# A nanobody against a Microbacteriaceae N-acetyltransferase

This site on an N-acetyltransferase from Microbacteriaceae posed a problem of mixed chemistry. Acidic side chains and a tyrosine lined a helical surface, next to largely nonpolar residues from the helix and neighbouring strands. A binder had to accommodate both, because covering a charged group removes water from it and is costly unless a partner is supplied.

Target sequence: MSTMIRNEPGQNRYTIALDDQVAGFADYRLEGSRIVFTRTEVDPRRRKAGLAGALVEYALDDVRTSSALTVVPQCTFVAHFIDAHPDYQELVDRG

Starting nanobody (VHH) sequence: DVQLVESGGGVVQPGGSLRLSCVASGYTSSIFLIGWYRQAPGKEREKVAHIYNDGKIVYADSAKGRFTISRDESKNTVYLQMNSLRPEDTAAYYCRAFSFRDAEYYWGQGTLVTVSS

Predicted starting complex, target first:
């Protein structure tokens, strides 16, 4: 099984693919210096918190290392993830 | 499943260096993310550094410039080179990995690092 998480800027989302099939995504909207995470979905059969958590962790790490964007956690899953992992709060506080 | 075994901890004076190793075994081909957390007495466990299977590396602010994570895939081993150690780096250091196959995080048992005069 091959697994890949990547930013798909042409579709404004981070995707997780298993054996080259998309199994989930984290949608975002860019607003100037802000990245607004609007929706997180994972294949219902694979809704273990681990997959969605790994997707969001990768996305937040990518924002941290590859940009100066401020994160707006409009999506409740992303908001809860940040609450549970306080070291990502700095991305919300960048503004 | 995945097993993680850390080594390389010890007692060192401020300004000293240590190199931690984490050897992964089991179904290691499914590891997406592997790296290091630490927990000082009375504190929450915090990220130190980790590396994704695509090569992306992330450091906590407290580690940047002093610590280096690296991977030797032929040995299924991840290293943390810690330089310019300070008393506040004293903690148990844990290896953590995420397996896509299991959709689970795995932790090692930890290796103790003590920085004191």

None of these binders was made or assayed, and all structures and binding effects were computed. Residues were numbered sequentially along each chain, not by an antibody convention. Replacements always refer to the binder, and each candidate was built on and compared with the running best.

## The binding loops along the target helix

Candidate 1 combined F98I and A103M in CDR3. Phe98 had rested on target Gly50, Leu51 and Ala54, and Ala103 on target Lys48 and Leu51. Per the model, the pair probably lowered affinity. Met103 reached target Gly50 and Leu51, but Ile98 only grazed Glu57, and binder Tyr105 lost its hydrogen bond to that glutamate. The broken bond may have contributed, although neither replacement could be singled out.

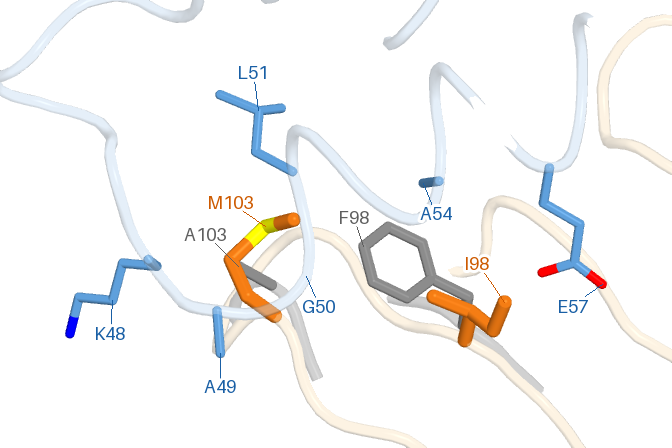
F98I and A103M beside target Gly50, Leu51, Ala54 and Glu57, with old side chains gray, new ones orange and target residues blue. Dashes in these pictures mark polar contacts in a single prediction; a bond that most other predictions lack is treated as absent in the text.

Candidate 2 carried K56M in CDR2, where Lys56 had lain against target Tyr58 and formed a salt bridge with Asp62. What the replacement did was boost predicted binding, and it was retained. Met56 packed against target Tyr58, Asp61 and Asp62. An exposed salt bridge competes with water, so broader packing by a flexible, uncharged side chain plausibly outweighed it.

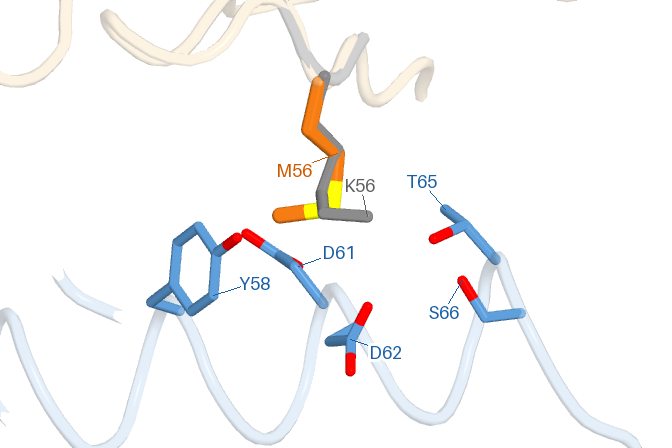
K56M with target Tyr58, Asp61 and Asp62.

Candidate 3 introduced F32V, V58Q and F100V. Phe32 in CDR1 had contacted target Ile5 and Tyr58, Val58 in CDR2 target Asp61, and Phe100 in CDR3 target Thr3 and Leu18. After these replacements, modelled affinity was higher, and all three were kept. Val32 met target Thr3 and Ile5, Val100 met Thr3, Ile16 and Leu18, and Gln58 extended across Asp61, Arg64 and Thr65. Binder His50 also gained packing on target Glu57, while Lys47 lost its salt bridge there. Smaller side chains may have seated the loops better, and glutamine suited a polar surface, but the contributions were inseparable.

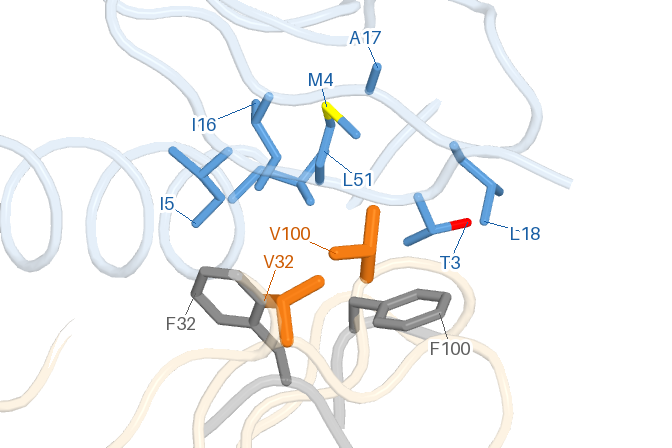
F32V and F100V with target Thr3, Ile5, Ile16 and Leu18.

Candidate 4 comprised S30H, N53S and F98M. Ser30 had brushed target Thr3 and Leu18, Asn53 had hydrogen-bonded to the Thr3 backbone, and Phe98 had covered Gly50, Leu51 and Ala54. With the set in place, binding dropped, per the model. Ser53 and Met98 preserved those contacts, and His30 packed on target Leu18 and bonded to Asp19. However, binder Gln58, Arg101 and Ala103 lost packing on target Thr65, Leu18 and Leu51, respectively, suggesting that local gains came with a poorer fit elsewhere.

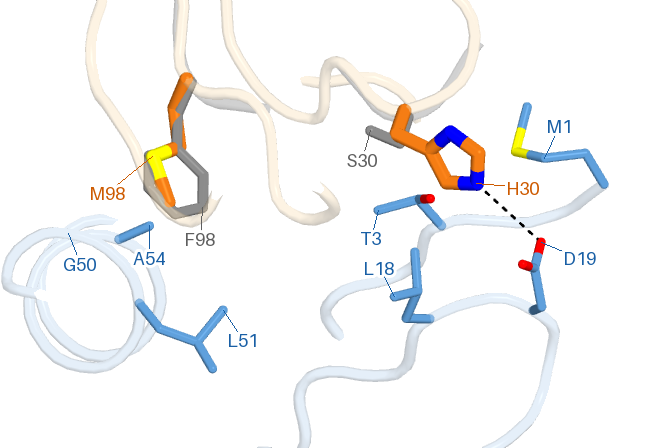
S30H and F98M with target Leu18, Asp19, Gly50, Leu51 and Ala54.

Candidate 5 paired Y52N with D54V in CDR2. Tyr52 had packed on target Tyr58 and Asp61 and hydrogen-bonded to the latter, while Asp54 had both packed on and bonded to target Tyr58. Through these replacements, predicted affinity fell steeply. The complex could not be placed reliably, so new contacts were unknown. Asparagine lacks tyrosine's ring and reach, and a valine side chain cannot hydrogen-bond, so the pair probably removed an anchor.

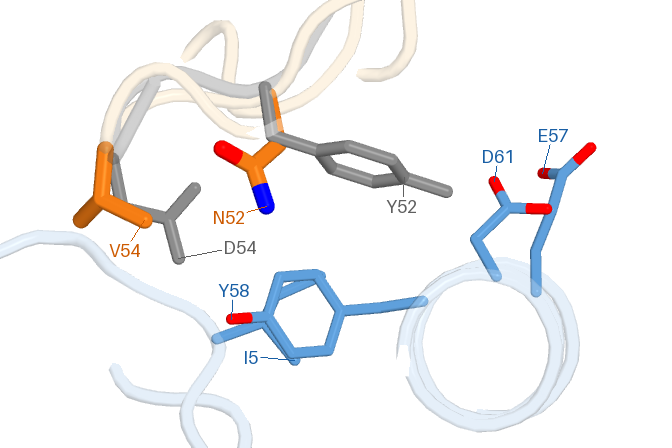
Y52N and D54V laid onto the earlier design's pose, with target Tyr58 and Asp61.

## The target's strands and the start of the helix

Candidate 6 made F98S, V100L and E104L. Phe98 had covered target Gly50, Leu51 and Ala54, Val100 had contacted Thr3, Ile16 and Leu18, and Glu104 had lacked a stable partner. Per the model, the set probably left affinity about unchanged, and it was not adopted. Ser98 only skimmed target Glu57, Leu100 met Thr3 and Leu51, and Leu104 remained unengaged. Other contacts were both gained and lost. The ring at position 98 thus appeared dispensable, at least in this combination.

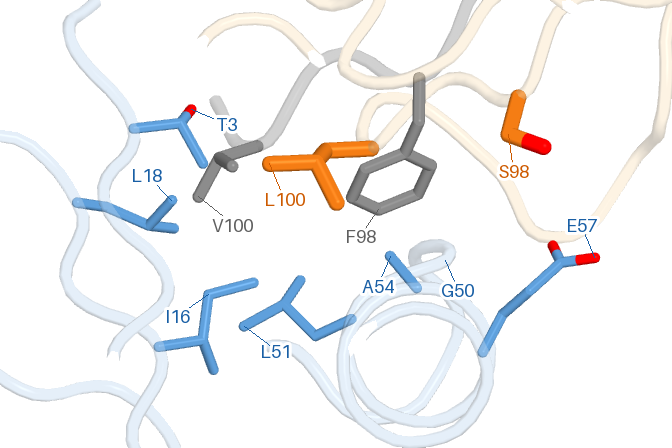
F98S and V100L with target Thr3, Leu51, Ala54 and Glu57.

Candidate 7 carried V32D, replacing a valine that lay on target Thr3 and Ile5. Its effect was to reduce predicted binding. Asp32 kept only the Ile5 contact, binder Val100 shifted from target Thr3 to Met4, and Asn53 moved its hydrogen bond from the Thr3 backbone to that of Ser2. A carboxylate against isoleucine probably lost hydration without compensation.

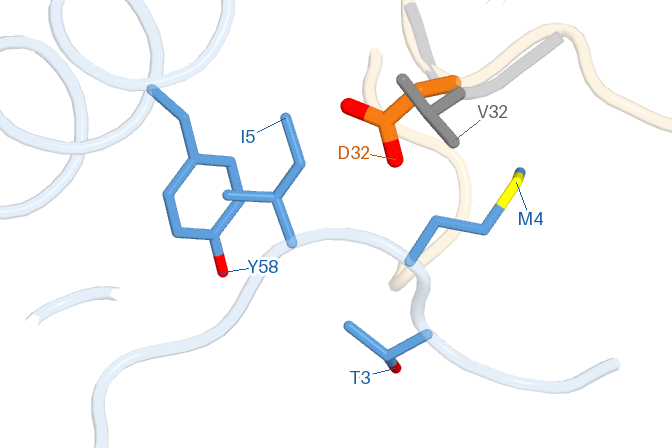
V32D with target Thr3, Met4 and Ile5.

Candidate 8 combined R101Y and Y105G in CDR3. Arg101 had leaned on target Leu18, and Tyr105 had hydrogen-bonded to Glu57 and the Ala54 backbone. After the pair was introduced, computed affinity was much lower. Tyr101 contacted target Met1 and Lys48, Gly105 had no lasting partner, and the salt bridge from binder Arg96 to target Glu57 disappeared. Losing the tyrosine may have loosened the hold on that glutamate, though Tyr101 could also have displaced the loop.

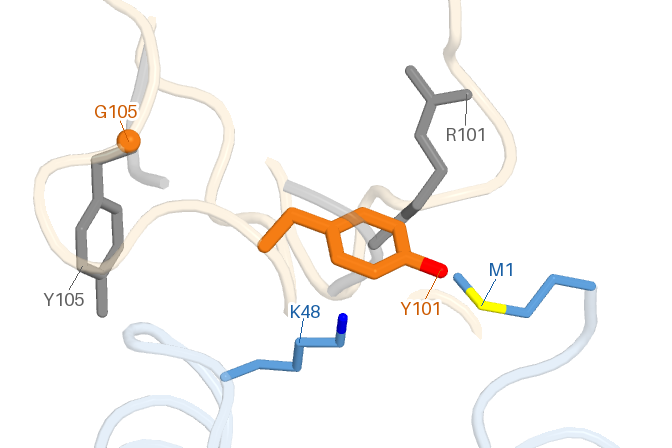
R101Y and Y105G, with the old binder laid onto the new pose, near target Met1 and Lys48.

Candidate 9 carried D54W, removing the aspartate that packed on and hydrogen-bonded to target Tyr58. With this replacement, binding dropped sharply, per the model. Trp54 touched target Ile5 and Tyr58 but did not reproduce the bond. Binder Asn53 also lost target Thr3, and Gln58 lost Arg64 and Thr65. The position apparently favored a small hydrogen-bond acceptor over added nonpolar surface.

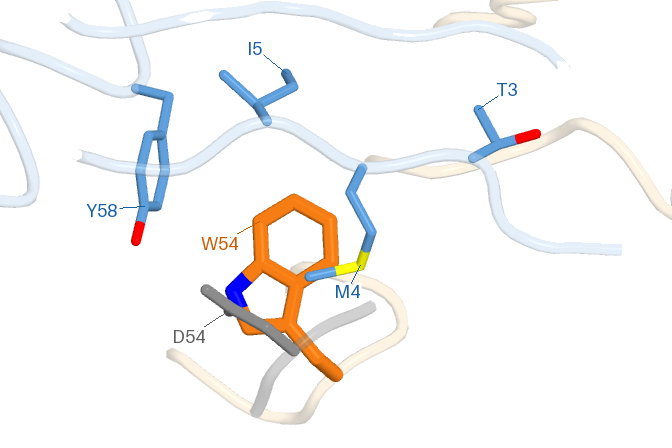
D54W with target Thr3, Ile5 and Tyr58.

Candidate 10 joined L33V in CDR1 to F98G. Leu33 had only grazed target Glu57, whereas Phe98 still covered Gly50, Leu51 and Ala54. Through this pair, predicted affinity rose, and both replacements were carried forward. Val33 remained marginal and Gly98 made no persistent contact. Binder Val100, however, left target Ile16, gained Leu51 and formed a backbone-to-backbone hydrogen bond with Gly50, while Tyr105 packed on Glu57. Removing bulk may have let CDR3 settle onto the helix, although neither replacement was examined alone.

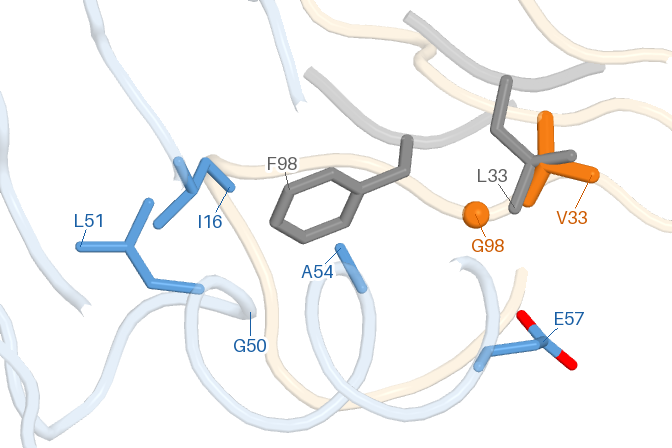
L33V and F98G with target Gly50, Leu51, Ala54 and Glu57.

Candidate 11 comprised S29G, V32Y and R96K. Ser29 had brushed target Met1, Val32 had rested on Thr3, and Arg96 in CDR3 had formed a salt bridge with Glu57. Per the model, the set probably weakened binding. Gly29 stayed peripheral, Lys96 kept the bridge, and Tyr32 added target Ile5, Ala54 and a hydrogen bond to Glu57. Yet binder Val100 lost target Leu18 and its Gly50 bond, and Tyr105 lost a bond to His85. CDR3 seemed to have been unseated, whether by the added ring or by the accompanying replacements.

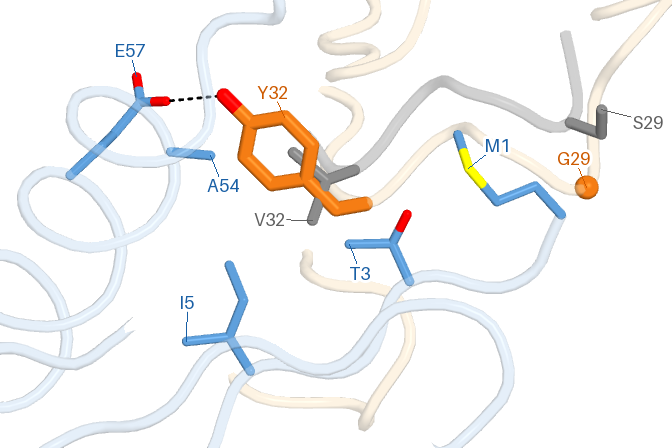
S29G and V32Y with target Met1, Thr3, Ile5, Ala54 and Glu57.

## The CDR3 tip and the CDR2 flank

Candidate 12 carried A103V, where alanine had made glancing contact with target Lys48, Ala49 and Gly50. The replacement essentially left predicted binding as it was and was not kept. Val103 packed on target Lys48, but contact with a flexible loop lysine presumably added little.

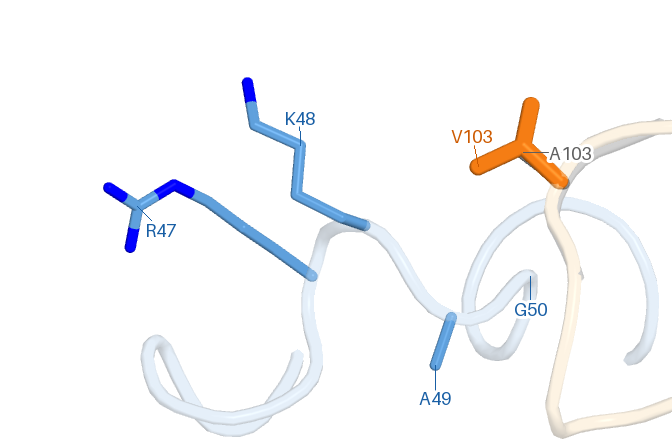
A103V with target Lys48, Ala49 and Gly50.

Candidate 13 paired V100T with A103F. Val100 had packed on target Met1, Leu18 and Leu51 and bonded through its backbone to Gly50, while Ala103 had skirted the adjoining target loop. After these replacements, modelled affinity was far lower. Thr100 contacted target Leu51 and bonded to Thr3 but lost the Gly50 bond. Phe103 lay on Gly50, and binder Tyr105 lost target His85 and its packing on Glu57. A hydroxyl in a nonpolar patch, a ring crowding the helix, or both could have been responsible.

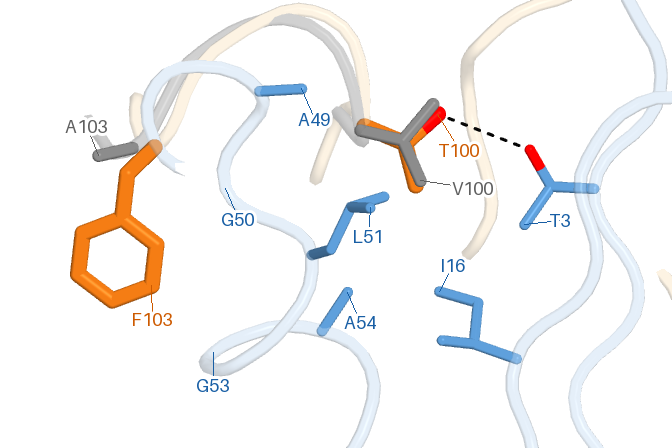
V100T and A103F with target Thr3, Gly50 and Leu51.

Candidate 14 introduced S29G, Y52D and Y59A. Ser29 had scarcely reached target Met1, and Tyr59 in CDR2 had had no regular partner. Tyr52 had packed on target Tyr58 and Asp61 and bonded to Asp61 and the Glu57 backbone. With this set, binding dropped steeply, per the model, and no dependable binding arrangement emerged. Y52D was the likeliest cause, though not isolated, since it would remove the ring and bring negative charge toward an acidic helix.

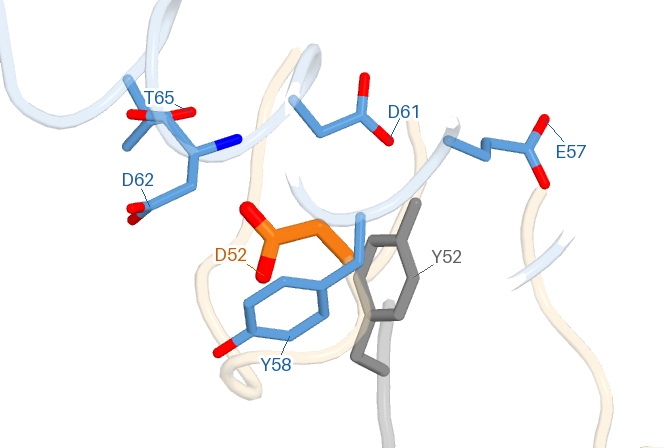
Y52D laid onto the earlier design's pose, with target Glu57, Tyr58 and Asp61.

Candidate 15 carried V100L alone, replacing the valine that contacted target Met1, Leu18, Leu51 and the Gly50 backbone. Through this replacement, predicted affinity fell. Leu100 kept Leu51 and the backbone bond but exchanged Met1 and Leu18 for Thr3, and binder Asn53 lost its bond to Thr3. Leucine, which branches farther from the backbone, apparently fitted less well here. In candidate 6, the different loop or accompanying replacements may have masked that cost.

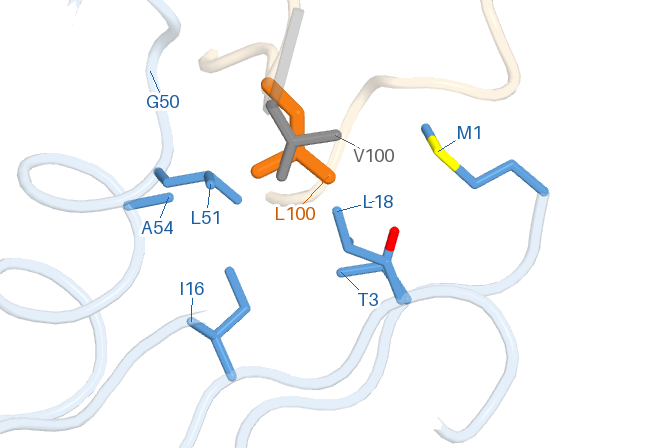
V100L with target Met1, Thr3, Leu18, Gly50 and Leu51.

Candidate 16 made V100I, R101M and D102T. Val100 had held the same contacts, Arg101 had lain on target Met1, and Asp102 had brushed Ala49 and Gly50. Per the model, the set probably made little difference to affinity, and it was set aside. Ile100 retained target Met1, Leu51 and the Gly50 bond, Met101 moved to Lys48, and Thr102 stayed marginal. Isoleucine shares valine's nonpolar, beta-branched shape, which may explain the tolerance.

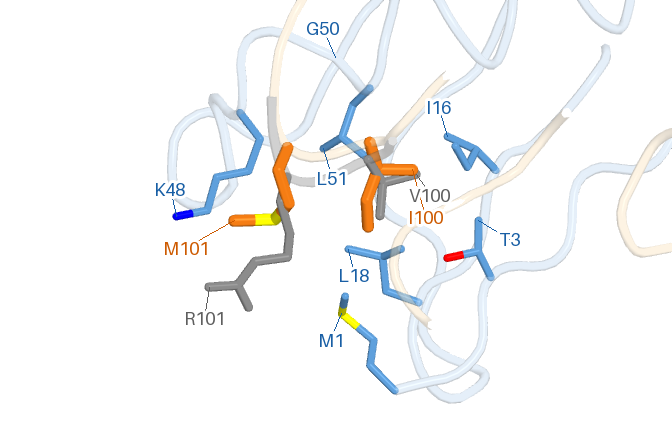
V100I and R101M with target Met1, Lys48, Gly50 and Leu51.

## Around target Glu57 and the edge of the site

Candidate 17 combined N53S, D102E and Y105D. Asn53 had bonded to the target Thr3 backbone, Asp102 had grazed Ala49 and Gly50, and Tyr105 had packed on and bonded to Glu57 and His85. What the set did was reduce predicted binding. Ser53 lost its hydrogen bond, Glu102 remained peripheral, and Asp105 found no stable partner. A short carboxylate was probably a poor substitute for tyrosine near a glutamate, although the change at position 53 may have shared the cost.

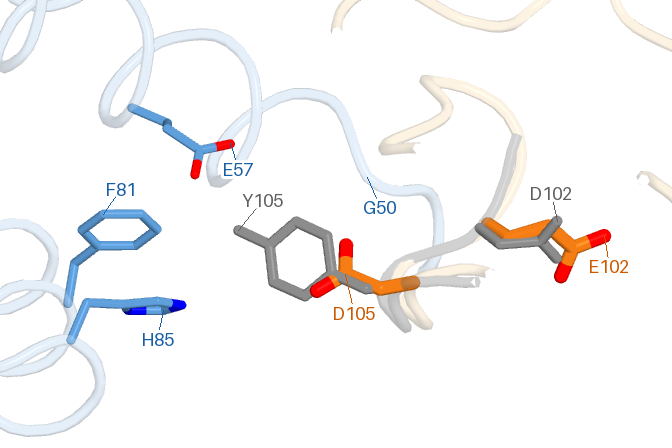
D102E and Y105D with target Gly50, Glu57 and His85.

Candidate 18 carried Y59I, at a position without sustained target contact. After the replacement, computed affinity was about the same, and the running best was kept. Ile59 likewise stayed clear of the target, which probably explained the indifference. Binder Lys47 exchanged its salt bridge with target Asp87 for a hydrogen bond involving the backbone.

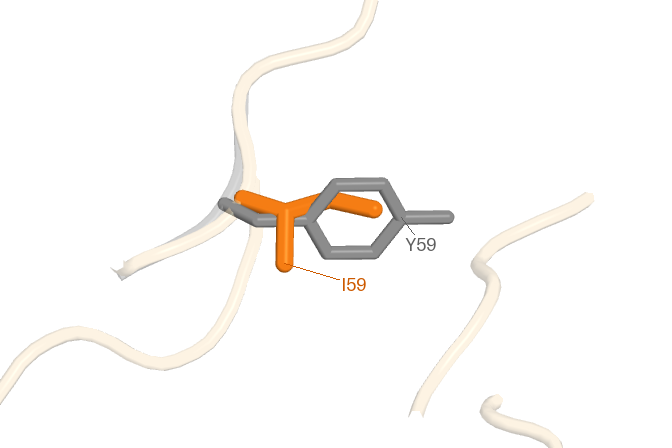
Y59I, with no target residue near enough to be drawn.

Candidate 19 carried R96K alone, replacing the arginine paired with target Glu57. With lysine there, binding dropped, per the model. The salt bridge persisted and binder Ala103 gained a backbone bond to target Lys48, so the contacts did not explain the decline. Arginine's broad guanidinium group may have engaged the carboxylate better. The same replacement could have contributed to the result for candidate 11.

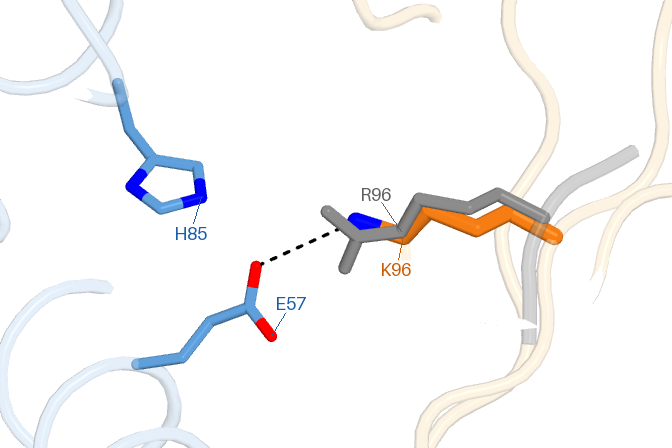
R96K with target Glu57 and His85.

## The assembled interface

Candidate 10 was the best design overall, carrying F32V, L33V, K56M, V58Q, F98G and F100V. It was predicted to bind far better than the starting nanobody, and its interface was modelled with confidence.

Final sequence: DVQLVESGGGVVQPGGSLRLSCVASGYTSSIVVIGWYRQAPGKEREKVAHIYNDGMIQYADSAKGRFTISRDESKNTVYLQMNSLRPEDTAAYYCRAGSVRDAEYYWGQGTLVTVSS

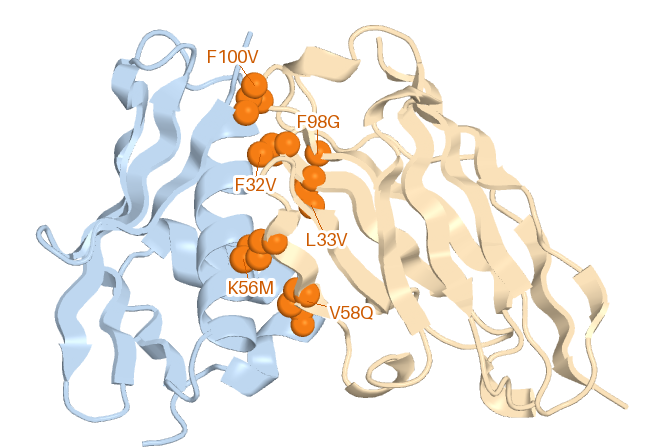
The whole final complex, with the target pale blue, the binder pale orange and side chains that differ from the start as orange spheres.

On the acidic helix, the predictions favored a tyrosine at binder position 52 and a small acceptor, Asp54, against target Asp61 and Tyr58, with methionine preferred to lysine at position 56. Binder His50, Gln58 and framework Lys47 also met target Asp61, although their individual contributions were not established. Target Glu57 was best served by binder Arg96 and Tyr105, the latter also reaching His85.

Toward the strands and the start of the helix, the predictions favored compact nonpolar side chains: valine at position 32, and valine or possibly isoleucine at 100. Gly98, introduced with Val33, appeared to leave room for the backbone bond to target Gly50. They disfavored a charge at 32, bulk at 54, lysine at 96, leucine at 100 in the final loop, and combinations that removed Tyr52 or Tyr105 or paired a polar residue at 100 with a ring at 103.